# Side-chain edits to a minibinder against pyrroline-5-carboxylate reductase

Target, pyrroline-5-carboxylate reductase from Euryarchaeota (possibly a single domain): MQTGYTGVKNMNESIGWIGGGRVARILLSGWKEAGMTLENIVVSDPDGMALDRIIQDYPGVSVIKDGDAVAAGQDLVFLAIPPAAAETVLPAIKPVLKPGTIVISTIPGLSVDQTSRMLGGFDRIVRIIPNAPSMIGSGYTPVFFPPSFLRQDSEPVEYLMESISHIIDVQEEHLEAYAVISAMGPACLWFQLYELVAIAESMGISPEMASDAVCKMAEGAVQMMTWSTLSPSQMMDLVPVHPLAEDEAAIREIYWKRLPDLHKRLKG

Starting design, a helical minibinder of 77 residues: GKYDKEVKALAKEVFKLRKIVAEHPKNEEAQELGNLMVFLDNRLRRRNEQGDDEEAKELIDLLVETIKLIIEAVAKD

This is the structural model for those sequences.
């Protein structure tokens, strides 16, 4: 009996990427690690260096410099451009969008309605906010499907994204809050975790053991939140010494100042 | 969702599977099974969040038991 499963490896739909930056690389890496074929994907970017890196890292992907119209002619079209570029790019691709195409926007702060207007009323638009852990199949992807989408409309997007992430259906007006938390949140944690590694090394722990201890400690701490039924106060009570107790108020104030401000800026 | 308990159990077993599979990077069959289980975990979790289907519970329970067997088989390697 065949023990290898190939059910997530192939799609019939062609895929175009408008923008070959970080978001494209994150999702391409995730699909590559999930064993998916990449031969049905074309990536357009104005930067030839970015496209050279994509060819190098993702064998099978086709690239086209300044090829937005070719990418937009595919069955599924990912928008991975800065919001500022949308007013130029979207009207230019409007003529080549097929009626059955699904546009998948990764652009924070640009609504389905705004995107549709720039696309001349084209309305088969999905919004997603993927995050960097998708590179290793551990992603968390808030999604907004328009109410008009039927199961057959959403299925190709679901297939792609569920191979590398948990998908959560959210209200469109909440996508920017998720962008702050799940898309940008890993960076808030990583610098702290790397600092703990450096501190452990300063205490005499080898680099390898320091990294292992910090990563396993953080993993366990998150698992406690995920799988226990303890309240926040019960959780904190499990550890009798709180090294940052005198600093917690100041740290909370930094988070409450920075993250809500970023959320407001994303909403625009 | 209606099957939150079962979905949590599936997520735990998929997590364990992924850790074991990562320790055996040359075992292509284990890698493929791991990728499939990640996909199914994500899909079934989303389906539970959207609204429950009685058939989903039985599938989730079967997957949990299947993953336990895969973990045992890979770990004996």
């Amino acid at each position: 009996m065949q023990t290898g499963y190939t059910g997530v490896k192939n799609m019939n739909e062609s895929i175009g990427w408008i923008g070959g930056g970080r978001v494209a690389r994150i999702l391409l890496s995730g699909w590559k690690e999930a064993g998916m074929t990449l031969e049905n994907i074309v990536v357009s970017d104005p930067d030839g260096m970015a496209l050279d890196r994509i060819i190098q890292d993702y064998p099978g992907v086709s690239v086209i410099k300044d090829g937005d119209a070719v990418a937009a002619g595919q069955d599924l079209v990912f928008l991975a451009i800065p919001p500022a570029a949308a007013e130029t790019v979207l009207p230019a691709i409007k003529p080549v969008l097929k009626p059955g195409t699904i546009v998948i926007s990764t652009i924070p702060g640009l609504s389905v309605d705004q995107t549709s207007r720039m696309l001349g009323g084209f309305d088969r638009i999905v919004r997603i906010i993927p995050n960097a852990p998708s590179m290793i199949g551990s992603g968390y992807t808030p999604v907004f499907f328009p109410p008009s989408f039927l199961r057959q409309d959403s299925e190709p997007v679901e297939y792609l994204m569920e191979s590398i992430s948990h998908i959560i259906d959210v209200q469109e007006e909440h996508l920017e809050a998720y962008a702050v938390i799940s898309a940008m949140g890993p960076a808030c944690l990583w610098f702290q975790l790397y600092e703990l590694v450096a501190i452990a090394e300063s205490m005499g722990i080898s680099p390898e053991m320091a990294s292992d201890a910090v990563c396993k400690m953080a993993e366990g701490a998150v698992q406690m939140m995920t799988w226990s039924t303890l309240s926040p106060s019960q959780m904190m009570d499990l550890v009798p010494v709180h090294p940052l107790a005198e600093d917690e108020a100041a740290i909370r104030e930094i988070y409450w100042k920075r993250l809500p401000d970023l959320h407001k800026r994303l909403k625009g | 969702g209606k099957y939150d308990k079962e979905v949590k159990a599936l997520a735990k077993e998929v997590f364990k599977l992924r850790k074991i599979v990562a320790e055996h990077p040359k075992n292509e069959e284990a890698q493929e099974l791991g990728n499939l289980m990640v996909f199914l975990d994500n899909r079934l979790r989303r389906r539970n969040e959207q609204g429950d289907d009685e058939e989903a519970k039985e599938l989730i329970d079967l997957l949990v038991e299947t993953i336990k067997l895969i973990i045992e088989a890979v770990a004996k390697d």

The site on the target includes an acidic helical face (Glu155, Glu158, Glu162), a neighbouring strand (Ser165 to Asp169), a loop (Ile136 to Ser138) and a helix bearing Glu219, Gln223 and Trp227. Helix 2 of the binder lies against the acidic face and strand, while helix 1 meets the loop and the other helix.

All structures and binding outcomes described here are predicted rather than measured. Each mutant is built on, and compared with, the best binder so far, called the working design.

## 1. p.Phe15His/p.Asn35Pro/p.Arg45Leu

If p.Phe15His/p.Asn35Pro/p.Arg45Leu is introduced, binding is predicted to be far better. Where Phe15 rests against target Gln223 and Trp227, His15 hydrogen-bonds to target Glu219 and Gln223. Pro35 stays against target Ala34 but gives up hydrogen bonds to the Glu33 and Ala34 backbone. Leu45 likewise keeps contact with target His166 without arginine's hydrogen bond.

Elsewhere, binder Glu55 gains a salt bridge to target Arg151, and binder Glu32 loses one to target Lys9. No single edit can be credited, and all three enter the working design.

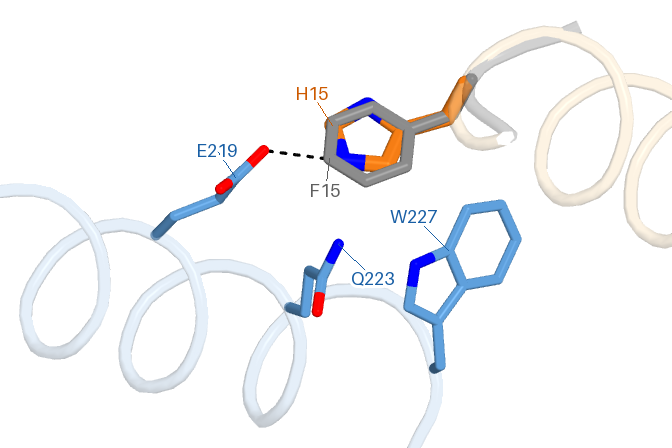
The p.Phe15His edit, with the old side chain in gray, the new in orange, and target Glu219, Gln223 and Trp227 in blue. These views use one predicted model apiece and draw its polar contacts as dashes; the text counts only contacts that most of the models share.

## 2. p.Val38Ile

The p.Val38Ile edit leaves predicted binding about the same. Both side chains only graze target Gly137, Glu162 and Ser163, so the extra methyl group apparently adds little. A salt bridge appears between binder Arg47 and target Glu155 without evident benefit, and Val38 stays.

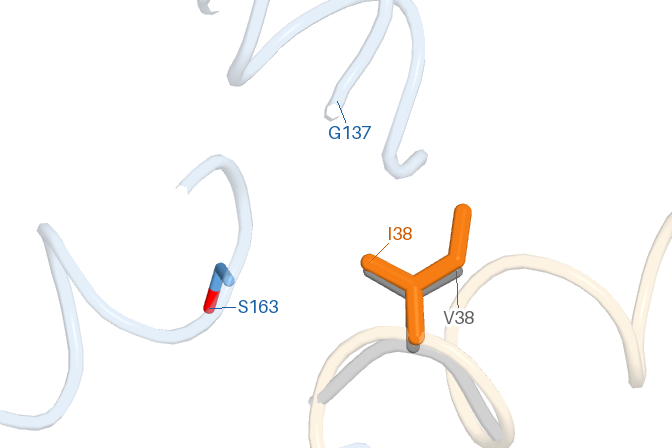
The p.Val38Ile edit beside target Gly137 and Ser163.

## 3. p.Val38Tyr/p.Arg46Ile/p.Leu62Ser

Carrying p.Val38Tyr/p.Arg46Ile/p.Leu62Ser, the binder is expected to be far weaker than the working design. It cannot be placed reliably on the target, so only the former contacts offer clues. Isoleucine cannot reproduce Arg46's salt bridges to target Glu158 and Asp169, serine shrinks the side chain that meets target Gln2 and Tyr5, and tyrosine may crowd position 38. The mutant is discarded.

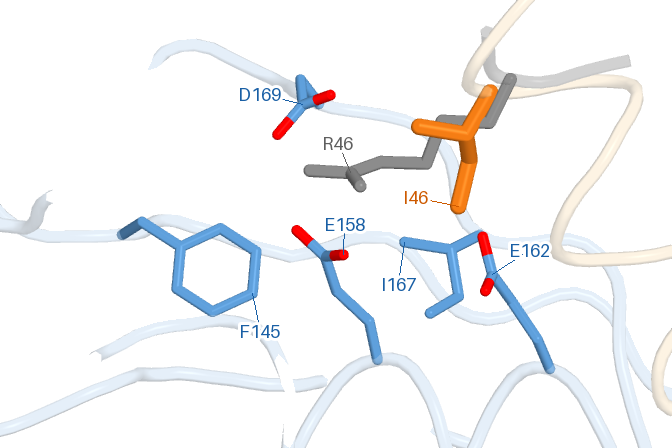
The p.Arg46Ile edit laid onto the earlier pose, near target Glu158, Ile167 and Asp169.

## 4. p.Asp41Asn

The p.Asp41Asn mutant's predicted affinity increases. Neither residue touches the target consistently, so the contacts do not explain the gain. Removing a negative charge may ease repulsion from the acidic site. Asn41 is carried forward.

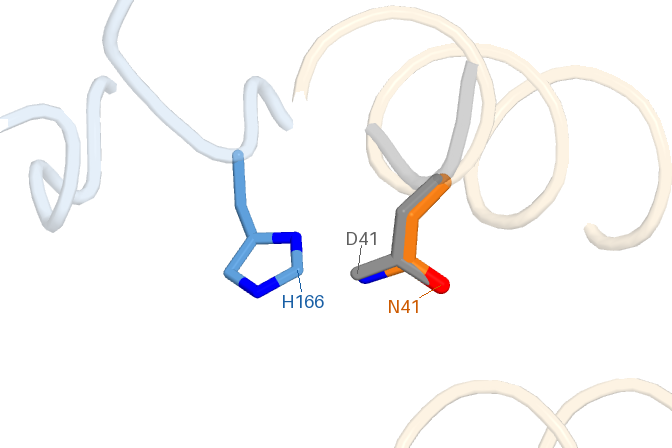
The p.Asp41Asn edit with target His166.

## 5. p.His15Tyr/p.Glu49Ala/p.Asp53Asn

The p.His15Tyr/p.Glu49Ala/p.Asp53Asn mutant is predicted to bind more tightly than the working design. Tyr15 loses histidine's contacts with target Glu219 but keeps the hydrogen bond to Gln223, lying against both that residue and Trp227. Ala49 drops a marginal contact with target Ile168, and position 53 has no stable partner before or after.

The larger ring may help, as may the removal of two more negative charges, but these effects cannot be separated. All three edits are kept.

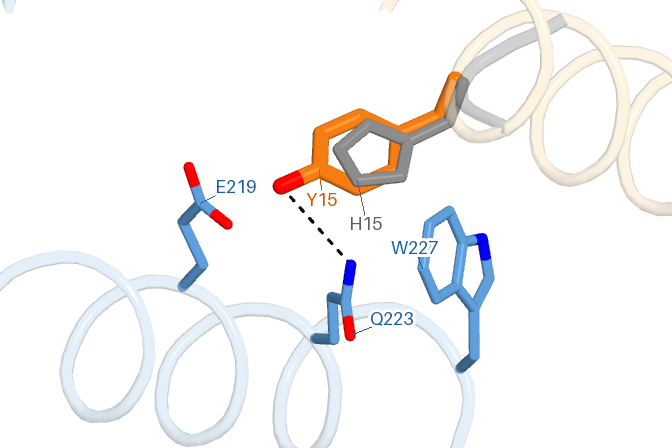
The p.His15Tyr edit with target Glu219, Gln223 and Trp227.

## 6. p.Phe39Val

The p.Phe39Val edit amounts to a large downgrade in predicted binding. The phenyl ring spans target Val8, Tyr159, Glu162 and Ser163, whereas valine reaches only Ser163, probably leaving this surface poorly covered. Binder Arg43 no longer sits close to the like-charged target Arg151, but any relief is insufficient. Phe39 stays.

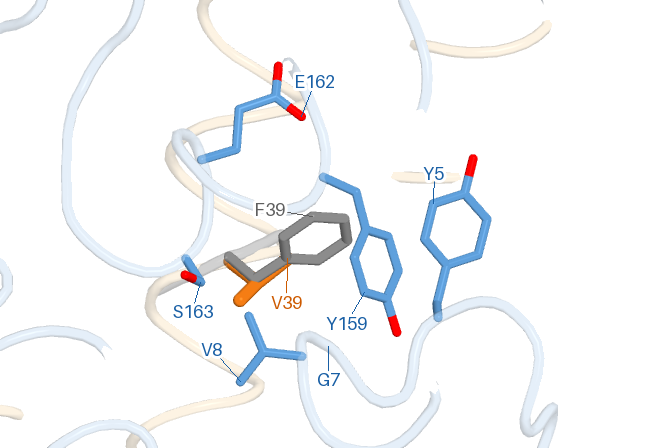
The p.Phe39Val edit among target Val8, Tyr159, Glu162 and Ser163.

## 7. p.Arg46Tyr

If p.Arg46Tyr is made, binding is expected to be poorer. Tyrosine lies against target Glu158 and Ile167 to Asp169, and hydrogen-bonds to Asp169, but arginine's salt bridges to both carboxylates disappear. Broader contact seems not to make up for the missing charge, and Arg46 is retained.

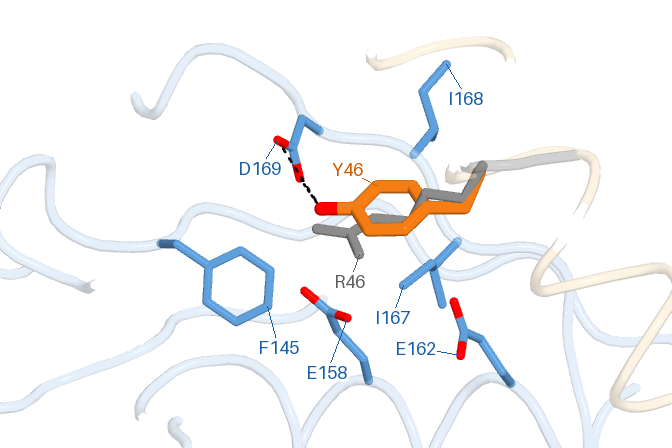
The p.Arg46Tyr edit with target Glu158, Ile167, Ile168 and Asp169.

## 8. p.Pro35Ile

The p.Pro35Ile edit is expected to leave the binder weaker. Both residues touch target Ala34, so local contacts give no clear reason, although binder Arg43 loses its salt bridge to target Glu158. The compact proline may fit better than a branched side chain, and it remains.

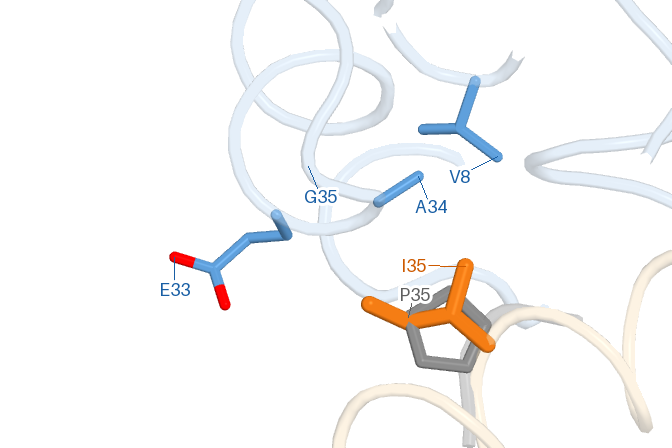
The p.Pro35Ile edit near target Val8, Glu33 and Ala34.

## 9. p.Glu29Lys/p.Arg46Met/p.Glu55Tyr

Carrying p.Glu29Lys/p.Arg46Met/p.Glu55Tyr, the binder is predicted to be much weaker, and no dependable complex emerges. Binder Glu29 has no stable target partner, but Arg46 pairs with target Glu158 and Asp169, and Glu55 with target Arg151. Neutral replacements cannot form these salt bridges, which plausibly contributes. None of the edits is kept.

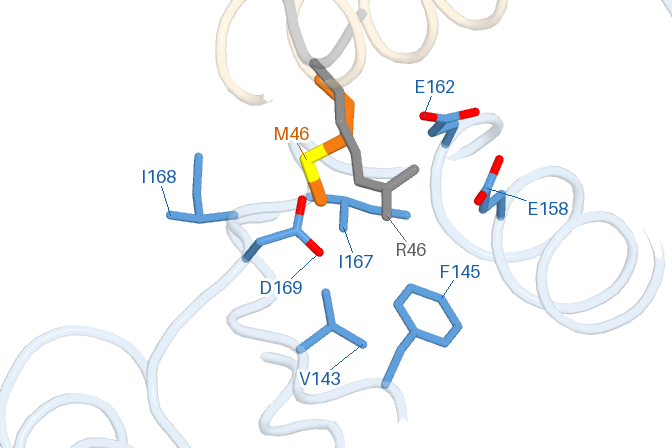
The p.Arg46Met edit laid onto the earlier pose, near target Glu158, Ile167 and Asp169.

## 10. p.Glu32Asp/p.Leu40Arg/p.Gln50Leu

The computed affinity of p.Glu32Asp/p.Leu40Arg/p.Gln50Leu falls sharply, and its placement is uncertain. The former contacts explain little: Glu32 brushes target Met1, Gln50 brushes target Asp169, and Leu40 has no persistent target contact. A charge in place of Leu40 might disturb the binder's own packing, but that edit is not tested alone. The working design stands.

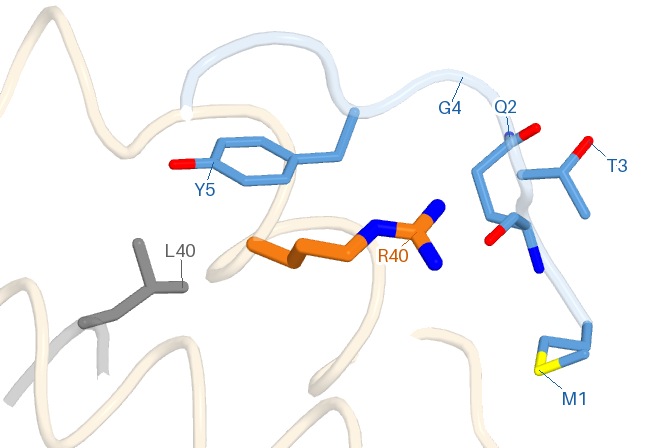
The p.Leu40Arg edit laid onto the earlier pose, with target Met1 to Tyr5.

## 11. p.Arg18Leu

The p.Arg18Leu mutant is expected to bind more loosely. Arginine hydrogen-bonds to target Ser138 and the backbone of Ile136 and Gly137. Leucine has no side-chain donors and makes no lasting contact, which suggests that polar reach to this loop matters. Binder Arg43 also loses its salt bridge to target Glu158. Arg18 stays.

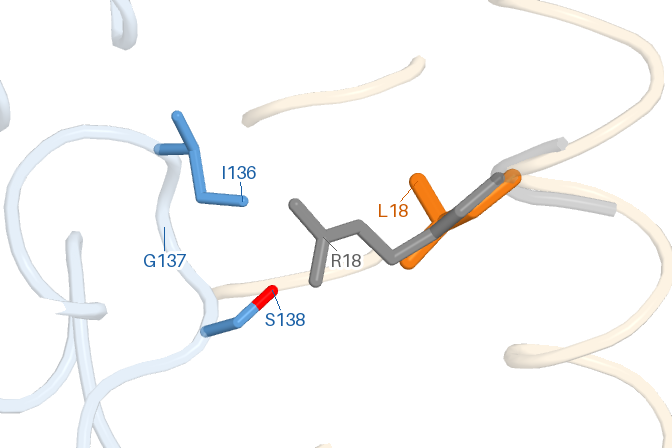
The p.Arg18Leu edit beside target Ile136, Gly137 and Ser138.

## 12. p.Pro35Asn/p.Asn41Gln/p.Leu62Ile

The p.Pro35Asn/p.Asn41Gln/p.Leu62Ile combination is a major downgrade to modelled binding, even though Asn35 regains its backbone hydrogen bonds to target Glu33 and Ala34. Gln41, like Asn41 in the working design, only skims target His166, while Ile62 loses leucine's contact with target Tyr5.

Binder Arg43 and Arg47 both lose salt bridges to target Glu158, and Arg43 is no longer near target Arg151. The losses may outweigh the restored bonds, but no single edit can be blamed. The mutant is set aside.

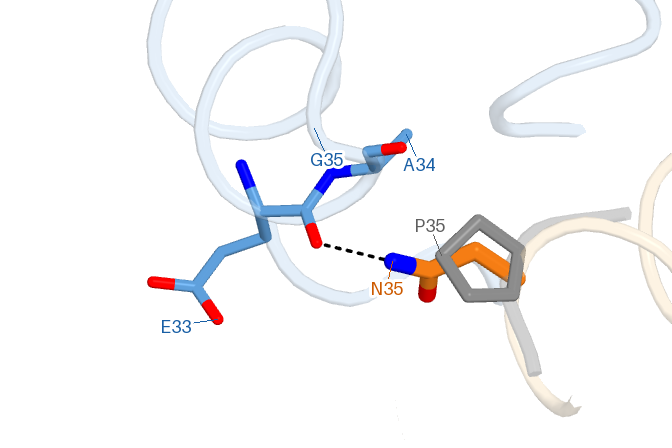
The p.Pro35Asn edit with target Glu33, Ala34 and Gly35.

## 13. p.Lys8Arg/p.Tyr15Arg/p.Arg43Leu

If p.Lys8Arg/p.Tyr15Arg/p.Arg43Leu is introduced, binding is expected to be far poorer, with no trustworthy arrangement on the target. In the working design, Lys8 and Tyr15 rest on target Trp227, and Arg43 forms salt bridges with target Glu155, Glu158 and Glu162. Losing both the ring and that charge could weaken two regions at once. These edits are dropped.

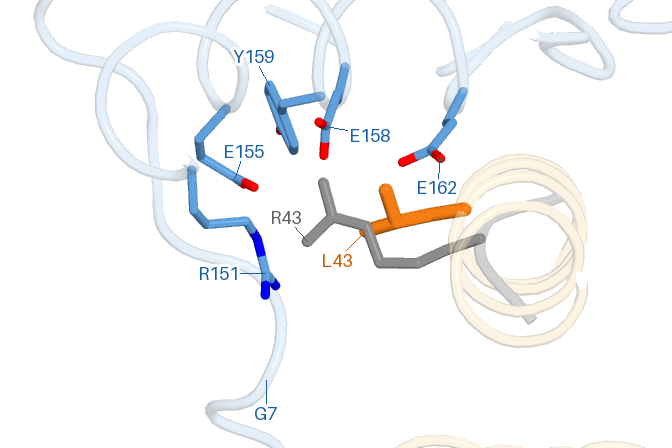
The p.Arg43Leu edit laid onto the earlier pose, near target Arg151, Glu155, Glu158 and Glu162.

## 14. p.Arg18Tyr/p.Glu29Met/p.Arg46Ile

The p.Arg18Tyr/p.Glu29Met/p.Arg46Ile edits are predicted to leave the binder far weaker, with its position unresolved. Glu29 has no regular target contact to lose. Replacing Arg18, which holds the target loop, and Arg46, which pairs with target Glu158 and Asp169, is the likelier cause. The working design is unchanged.

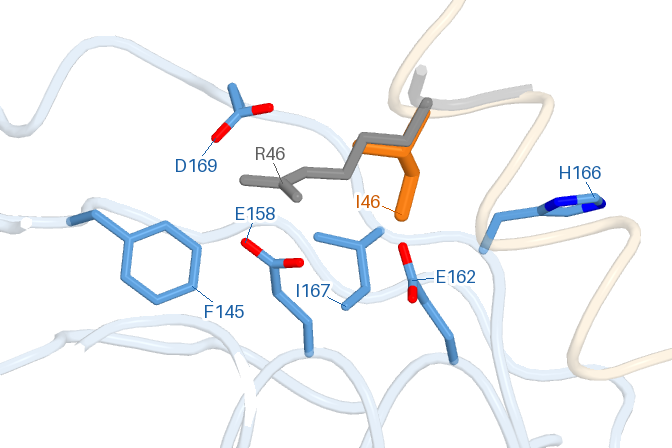
The p.Arg46Ile edit laid onto the earlier pose, with target Glu158, His166, Ile167 and Asp169.

## The resulting design

The best design overall is mutant 5: GKYDKEVKALAKEVYKLRKIVAEHPKNEEAQELGPLMVFLNNRLLRRNAQGDNEEAKELIDLLVETIKLIIEAVAKD

It carries p.Phe15Tyr/p.Asn35Pro/p.Asp41Asn/p.Arg45Leu/p.Glu49Ala/p.Asp53Asn. It is predicted to bind far better than the starting design, through a confidently modelled interface.

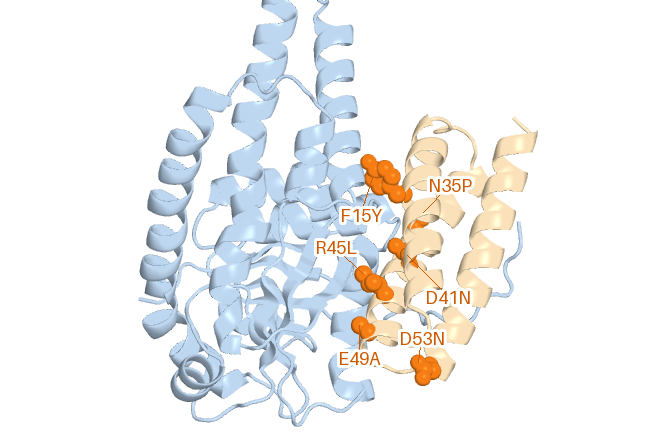
The final complex, with the target pale blue, the binder pale orange and side chains that differ from the start as orange spheres.

## What the target wants from a binder

The predictions favor a large aromatic side chain at binder position 39, against target Val8 and Tyr159. They also favor arginine at 46, between target Glu158 and Asp169, arginine at 18 for the target loop, and proline over isoleucine at 35. Single edits support each of these choices.

Evidence from combined edits is less direct. It points to tyrosine at 15 against target Gln223 and Trp227, arginine at 43 facing the acidic helix, glutamate at 55 opposite target Arg151, and leucines at 45 and 62 against target His166 and Tyr5, respectively.

The predictions also prefer neutral asparagine to aspartate at binder position 41. They argue against shrinking Phe39, exchanging the arginines at 18 and 46 for neutral residues, or assuming that more contacts mean higher predicted affinity.